# Antibody Fv substitutions against tRNA_anti-like

The target is tRNA_anti-like, from Methylophilus.

Target sequence: MMTLQHYRCGLAVGLLTLGLAGCDQAPETENARDNTRLEEQAPLETTASEIAKEYADNAVAADNKFKDRTFNVSGTIVDVNKNAINEPFVSLQGGVDATKEPQFAFIVSDREKAFKLKPGQHIKLQCKGLGDLAEAPMAGECKVLE

Starting Fv, numbered sequentially along each chain: VH: QVQLQESGPGLVKPSETLSLTCTVSGFSVSSYILHWVRQAPGKGLEWLGVIDGEGNSLYNTPFTSRLTISVDTSKNQFSLKLSSVTAADTAVYYCARNRIFVIDHWGQGTLVTVSS VL: EIVLTQSPDFQSVTPKEKVTITCRASQSVKFFLHWYQQKPDQSPKLLIKHVSALESGIPSRFSGSGSGTDFTLTINSLEAEDAATYYCQQSDSNPPTFGQGTKLEIK

Structure prediction before any mutation:
Amino acid sequence: MMTLQHYRCGLAVGLLTLGLAGCDQAPETENARDNTRLEEQAPLETTASEIAKEYADNAVAADNKFKDRTFNVSGTIVDVNKNAINEPFVSLQGGVDATKEPQFAFIVSDREKAFKLKPGQHIKLQCKGLGDLAEAPMAGECKVLE
Amino acid sequence: QVQLQESGPGLVKPSETLSLTCTVSGFSVSSYILHWVRQAPGKGLEWLGVIDGEGNSLYNTPFTSRLTISVDTSKNQFSLKLSSVTAADTAVYYCARNRIFVIDHWGQGTLVTVSS
Amino acid sequence: EIVLTQSPDFQSVTPKEKVTITCRASQSVKFFLHWYQQKPDQSPKLLIKHVSALESGIPSRFSGSGSGTDFTLTINSLEAEDAATYYCQQSDSNPPTFGQGTKLEIK
């Protein structure tokens, strides 16, 4: 493999960190281990009903899987709504009952797309998990896929 | 390192216009909704309004005739002007960033005193 | 507009005690209820978002709970550094509003 080299150079930092000298190339150059670069780890794929079931079954386990993580979620829109400062959010069908539909908030750049959505449409979103409130899953920073 | 910092005159005469600028770093003003909130000395927090990167604003009703919030995306700044001030407008003024239904970062605040 | 009423307005507390602060909304704010801490001469800092989600970097002795109109901020085993004023805030309905604040002082 590339050098990441002996480095230790990254690592064989057996030496003290000498700072920048760095092993030139190496290093970190093919610091191949950053998640951004790799993107081979495709986001987890799920559905609104699957997330809702997982939170209802074991919220701690569901948080380990979704909270603060990026995932793709699909489902049928129940409502399109906005909050006190016109931030859009949707609920998707699949909550363990009608009061627990999963809630998805959009990134600002997708605000106009979000307001064109309508109940009954099937959509796919890429979101970051926020946990749940009383078994209603929550996610934000959502982007409309496609 | 998200940071917001308010700047502007700390003393304004009655009937004049209070003018503040918020300079941000660590994010682009065009990507977030941005708040102005104030706090009179010894009192609670009062929401003034918001603006987004496209210049769309929403103001708290008592202020709609006197308040203007604007954004300058090229300078990564947004600003507040409050006209016809009185002593009741004396407060610490905060700019703040909104993220996912909540204010996640606040500026340090700047005291503006309205006095003759 | 939605009025948020906090209780108590003021509390003098001893370190290591459990502290509970309540926030009651004049109508449902769903999950759009948040808590901020403001230490003397500082700006507010987000503690808890969306009723119960702890903001990154906030100690686990803080927790939030509630639903609809009744919400609670809990500090388990209070530390001296927690002396501050605490505000709830709703972002459900225009305009966003804050509770009147609860000031905690150390005995």

All structures here, and all judgments that binding rises, falls or holds steady, are computed rather than measured.

## 1. Heavy Asn98→Glu

With heavy Asn98→Glu in CDR-H3, the candidate ranks far worse than the start, which remains the working design. The asparagine rests against target Ile85 and hydrogen-bonds to target Glu87. No reliable binding pose emerges for the variant, so its contacts are unknown. A plausible cause is that glutamate replaces a neutral hydrogen-bond donor with a negative charge beside the target's own carboxylate.

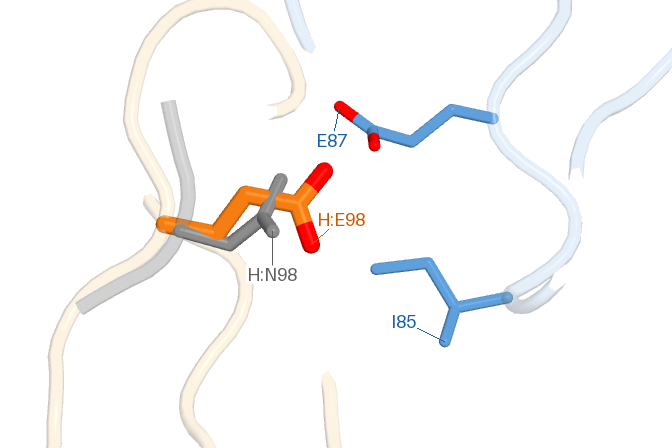
Heavy Asn98→Glu laid onto the earlier pose, with the old side chain gray, the new one orange, and target Ile85 and Glu87 blue. Only one of the repeated predictions is pictured each time, with dashes for its possible hydrogen bonds; some don't hold up in repeat predictions, and the text doesn't count them.

## 2. Heavy Ile33→Tyr

Heavy Ile33→Tyr, in CDR-H1, ranks better and enters the working design. Isoleucine lies against target Ile85 and Glu87. Tyrosine keeps those contacts and also reaches Val108, in a target loop. The longer aromatic side chain probably helps by covering more of the target's surface without giving up the existing fit.

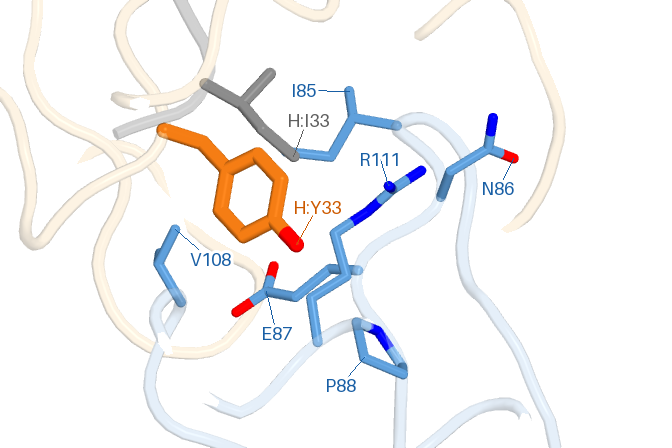
Heavy Ile33→Tyr with target residues including Ile85, Glu87 and Val108.

## 3. Light Pro96→Asn

The CDR-L3 substitution light Pro96→Asn ranks worse, so proline stays. Its ring sits against target Ala84 and Ile85, which asparagine only grazes. Nearby, light Asn94 loses its hydrogen bond to the target Ala84 backbone. Proline likely supplies both a nonpolar surface for these residues and a rigid backbone that holds CDR-L3 in shape.

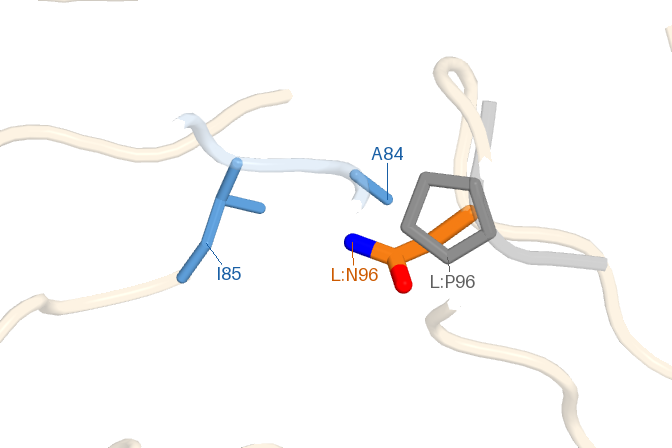
Light Pro96→Asn with target Ala84 and Ile85.

## 4. Light Phe32→Val

Light Phe32→Val in CDR-L1 ranks far worse and is dropped. Phenylalanine contacts target Asn83 and Phe89, both in strands, whereas valine makes no consistent contact with the target. The short, branched side chain apparently cannot span the gap that the ring fills. New contacts elsewhere, heavy Asp52 with target Val108 and light His50 with target Leu133, do not make up the loss.

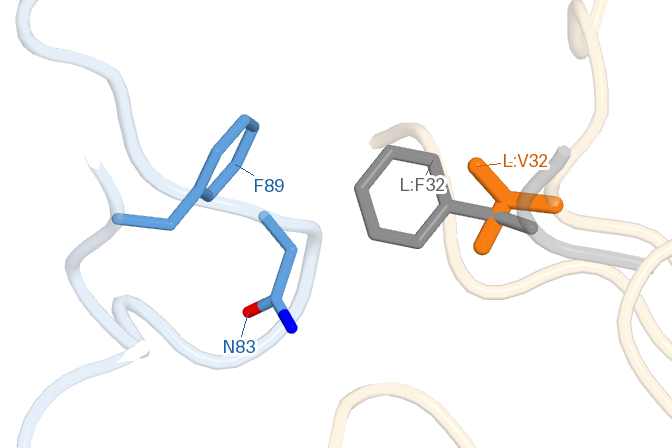
Light Phe32→Val with target Asn83 and Phe89.

## 5. Light Asn94→Trp

The candidate carrying light Asn94→Trp in CDR-L3 ranks about level with the working design, which keeps asparagine. Both side chains touch target Ala84, but only asparagine hydrogen-bonds to its backbone. Either the broad indole ring compensates for the missing bond, or that bond contributes little in the first place.

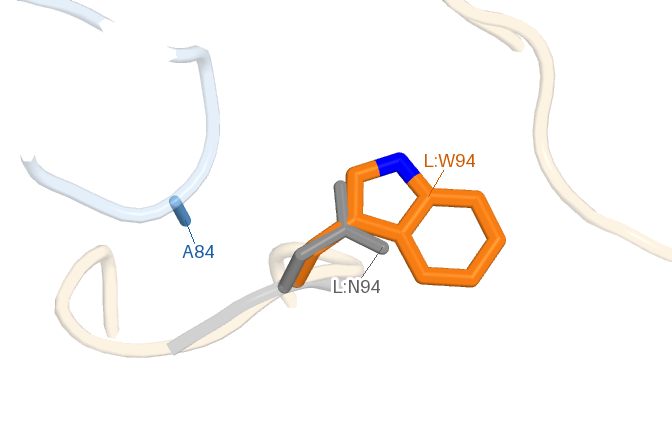
Light Asn94→Trp beside target Ala84.

## 6. Heavy His35→Arg

In CDR-H1, heavy His35→Arg ranks far worse and is not carried forward. Histidine is among the side chains surrounding target Ile85. The arginine variant cannot be placed on the target with confidence, leaving no new contacts to compare. A long, charged side chain is presumably hard to accommodate in a snug space around a hydrophobic residue.

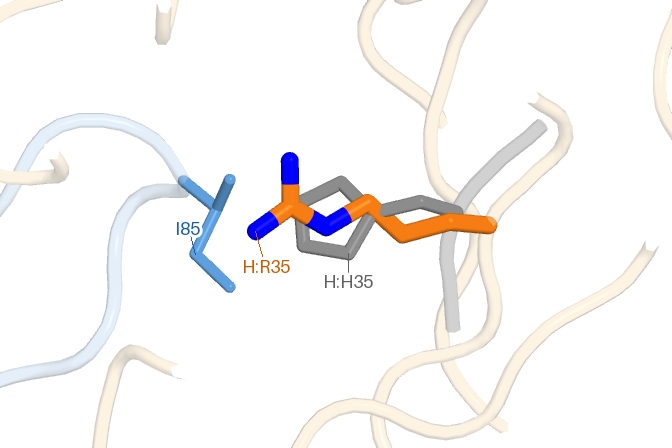
Heavy His35→Arg with target Ile85.

## 7. Light Asp92→Lys

Light Asp92→Lys in CDR-L3 ranks better, and this candidate becomes the working design. Before and after, the position hydrogen-bonds to target Ala84 backbone to backbone, an interaction that needs no particular side chain. Elsewhere, heavy Glu54 no longer sits close to the like charge of target Glu112, but that change is on the other antibody chain and may be incidental. The local contacts do not explain the gain.

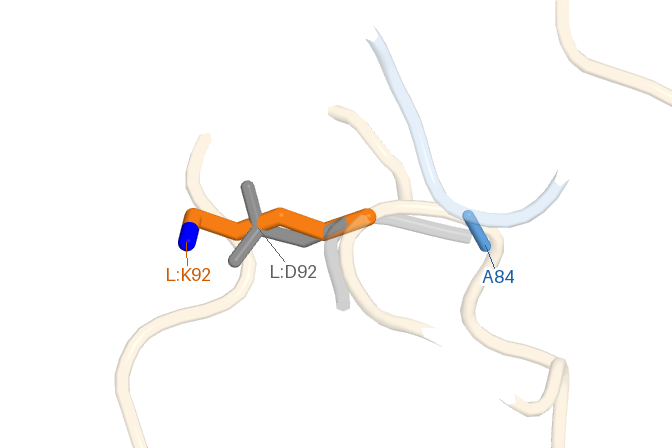
Light Asp92→Lys beside target Ala84.

## 8. Heavy Asn98→Tyr

Heavy Asn98→Tyr ranks worse, and CDR-H3 keeps its asparagine. Tyrosine preserves the contact with target Ile85 and the hydrogen bond to Glu87, while adding packing against Glu87 and a hydrogen bond to target Asn83. However, heavy Phe101 loses both its backbone hydrogen bond and its packing with target Glu87, and light Phe32 loses contact with target Asn83. The bulky ring seems to make its contacts at its neighbors' expense. Together with the glutamate result, this suggests a position suited to a small, neutral, polar side chain.

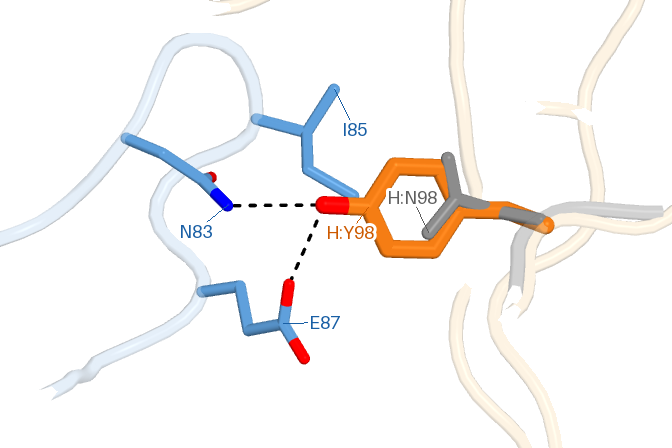
Heavy Asn98→Tyr with target Asn83, Ile85 and Glu87, the old binder laid onto the new pose.

## 9. Heavy Arg99→Tyr

With heavy Arg99→Tyr in CDR-H3, the candidate ranks better and takes over as the working design. Arginine forms a salt bridge with target Glu141 but also lies near the positive charge of target Lys128. Tyrosine hydrogen-bonds to Glu141 and rests against it, and neighboring heavy Ile100 gains contact with target Ala105. On this patch of mixed charge, a neutral donor plausibly does better because it engages the acid without repelling the lysine.

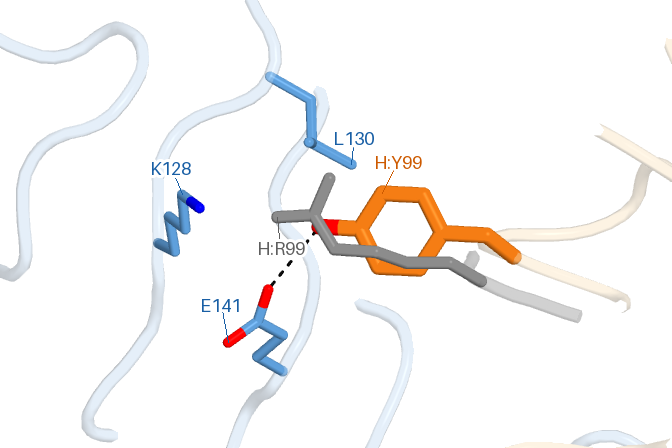
Heavy Arg99→Tyr with target Lys128, Leu130 and Glu141.

## 10. Heavy Phe101→Gln

Heavy Phe101→Gln, also in CDR-H3, ranks worse and is set aside. Phenylalanine lies across target Asn83, Glu87, Phe89, Ala105 and Met138, all in strands. Glutamine retains only the backbone hydrogen bond to Glu87, and light Phe32 also loses its contact with target Asn83. A flexible polar amide appears to be a poor replacement for a flat ring on this partly hydrophobic surface.

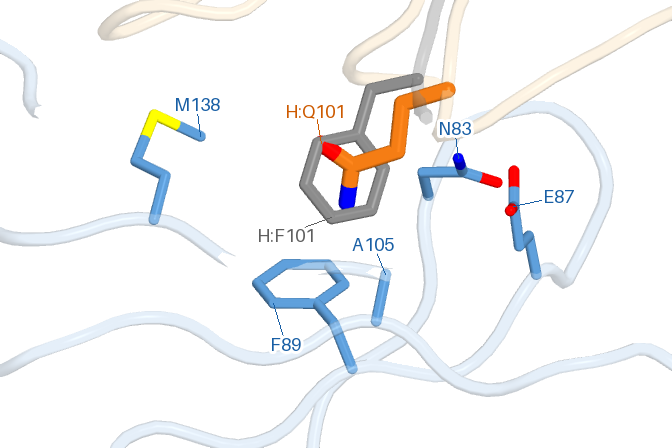
Heavy Phe101→Gln with target Asn83, Glu87, Phe89, Ala105 and Met138.

## 11. Heavy Ile100→Leu

The CDR-H3 substitution heavy Ile100→Leu ranks worse, leaving the working design unchanged. Isoleucine fits against target Ala105, Leu130 and Gly140. Leucine keeps Leu130 and picks up target Met138, but loses Ala105 and Gly140. Since the two side chains match in size and are similarly hydrophobic, shape is the likely cause: branching close to the backbone may better fill the space over those small target residues.

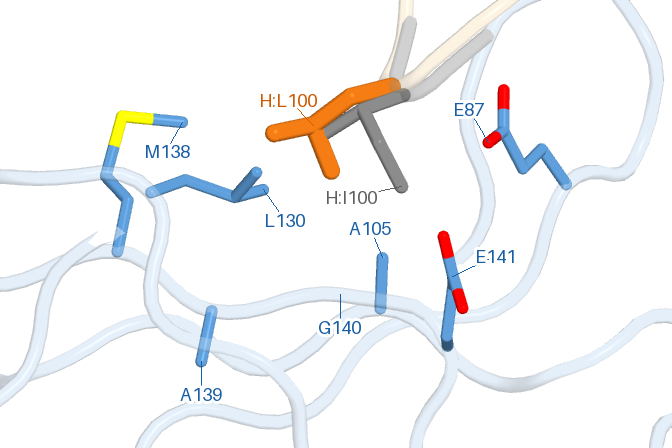
Heavy Ile100→Leu with target residues including Ala105, Leu130, Met138 and Gly140.

## 12. Light Lys92→His

Light Lys92→His in CDR-L3 ranks about the same, and lysine is retained. The main-chain hydrogen bond to target Ala84 persists with histidine. Exchanging a long cation for a mostly neutral ring has little effect, which fits a position that works through its backbone.

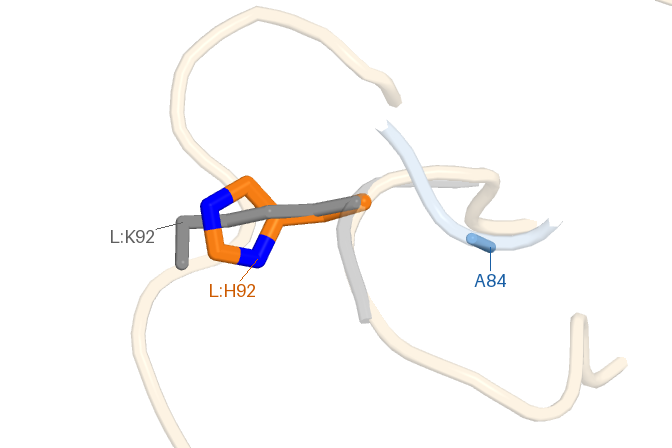
Light Lys92→His beside target Ala84.

## 13. Heavy Leu58→Lys

In CDR-H2, heavy Leu58→Lys ranks roughly even with the working design and is not adopted. Leucine's nonpolar contact with target Ile85 gives way to hydrogen bonds from lysine to target Asn86 and the Ala84 backbone. Heavy Ile100 also gains a backbone hydrogen bond to target Glu87. Against that, light Asn94 loses its bond to target Ala84, light Pro96 loses contact with target Ile85, and heavy Glu54 again approaches target Glu112. The gains and losses appear to cancel.

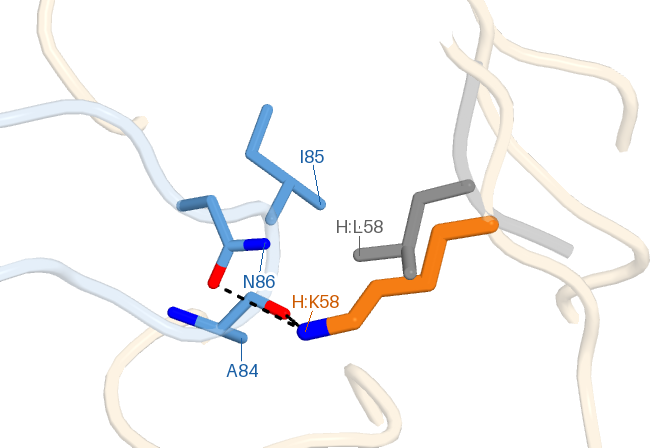
Heavy Leu58→Lys with target Ala84, Ile85 and Asn86.

## 14. Heavy Ser31→Asn

The ranking is essentially unchanged by heavy Ser31→Asn in CDR-H1, so serine stays. Either residue only brushes target Val108. The position seems to lie at the rim of the interface, where one small polar side chain serves about as well as the other.

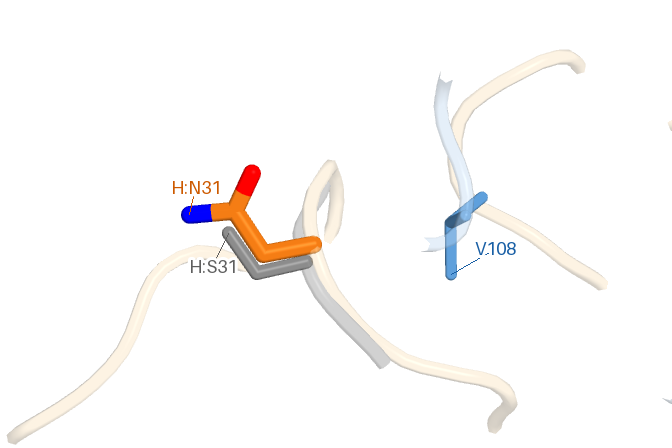
Heavy Ser31→Asn with target Val108.

## 15. Light Lys92→Asp

Light Lys92→Asp, which restores the starting CDR-L3 residue, ranks about the same, and the working design keeps lysine. The backbone hydrogen bond to target Ala84 holds, although light Phe31 loses contact with target Gln103. The opposite substitution ranks better in candidate 7, where heavy position 99 is still arginine, and the contacts do not account for the difference. Any advantage of lysine is probably small or dependent on the rest of the sequence.

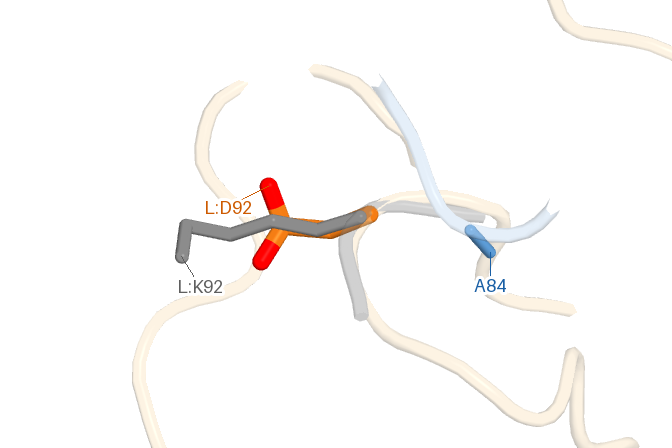
Light Lys92→Asp beside target Ala84.

## The final design

The best design overall is candidate 9, which carries heavy Ile33→Tyr/Arg99→Tyr and light Asp92→Lys. It ranks far better than the start, and its interface is predicted with confidence.

Final sequence: VH: QVQLQESGPGLVKPSETLSLTCTVSGFSVSSYYLHWVRQAPGKGLEWLGVIDGEGNSLYNTPFTSRLTISVDTSKNQFSLKLSSVTAADTAVYYCARNYIFVIDHWGQGTLVTVSS VL: EIVLTQSPDFQSVTPKEKVTITCRASQSVKFFLHWYQQKPDQSPKLLIKHVSALESGIPSRFSGSGSGTDFTLTINSLEAEDAATYYCQQSKSNPPTFGQGTKLEIK

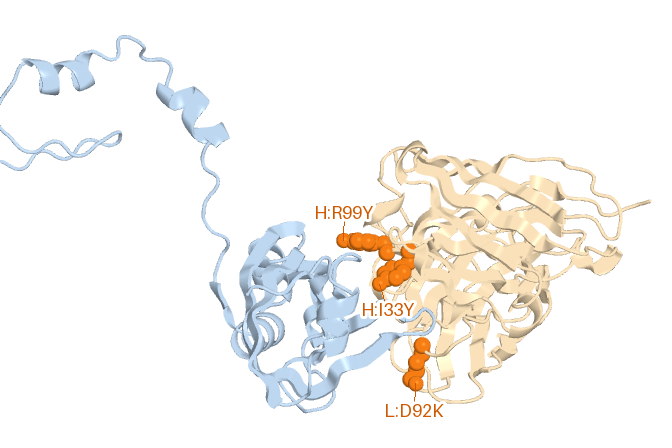
The whole final complex, with the target pale blue, the binder pale orange, and side chains that differ from the start as orange spheres.

## What this target wants from a binder

The predictions favor a close fit around the target loop at Ala84 and Ile85. Heavy Tyr33, His35, Trp47, Val50, Leu58 and Asn98 surround Ile85 together with light Pro96, while the backbones of light Ser91 and Lys92 hydrogen-bond to Ala84. Among the residues compared, the preferred choices are proline at light 96, compact histidine at heavy 35, and a small neutral donor at heavy 98 to meet target Glu87. At heavy 33, a tyrosine long enough to reach target Val108 is favored.

Across the target's strands, predicted binding benefits from aromatic rings at heavy 101 and light 32, both against target Asn83 and Phe89. It also benefits from β-branched isoleucine at heavy 100, and from neutral, hydrogen-bonding tyrosine at heavy 99, near the opposite charges of target Lys128 and Glu141.

The predictions disfavor an acid or a bulky ring at heavy 98, arginine at heavy 35, a polar amide at light 96, loss of the ring at heavy 101 or light 32, and even leucine at heavy 100. Heavy 31 and 58 and light 92 and 94 tolerate the substitutions tried, making them the likeliest places to vary the sequence while preserving predicted binding.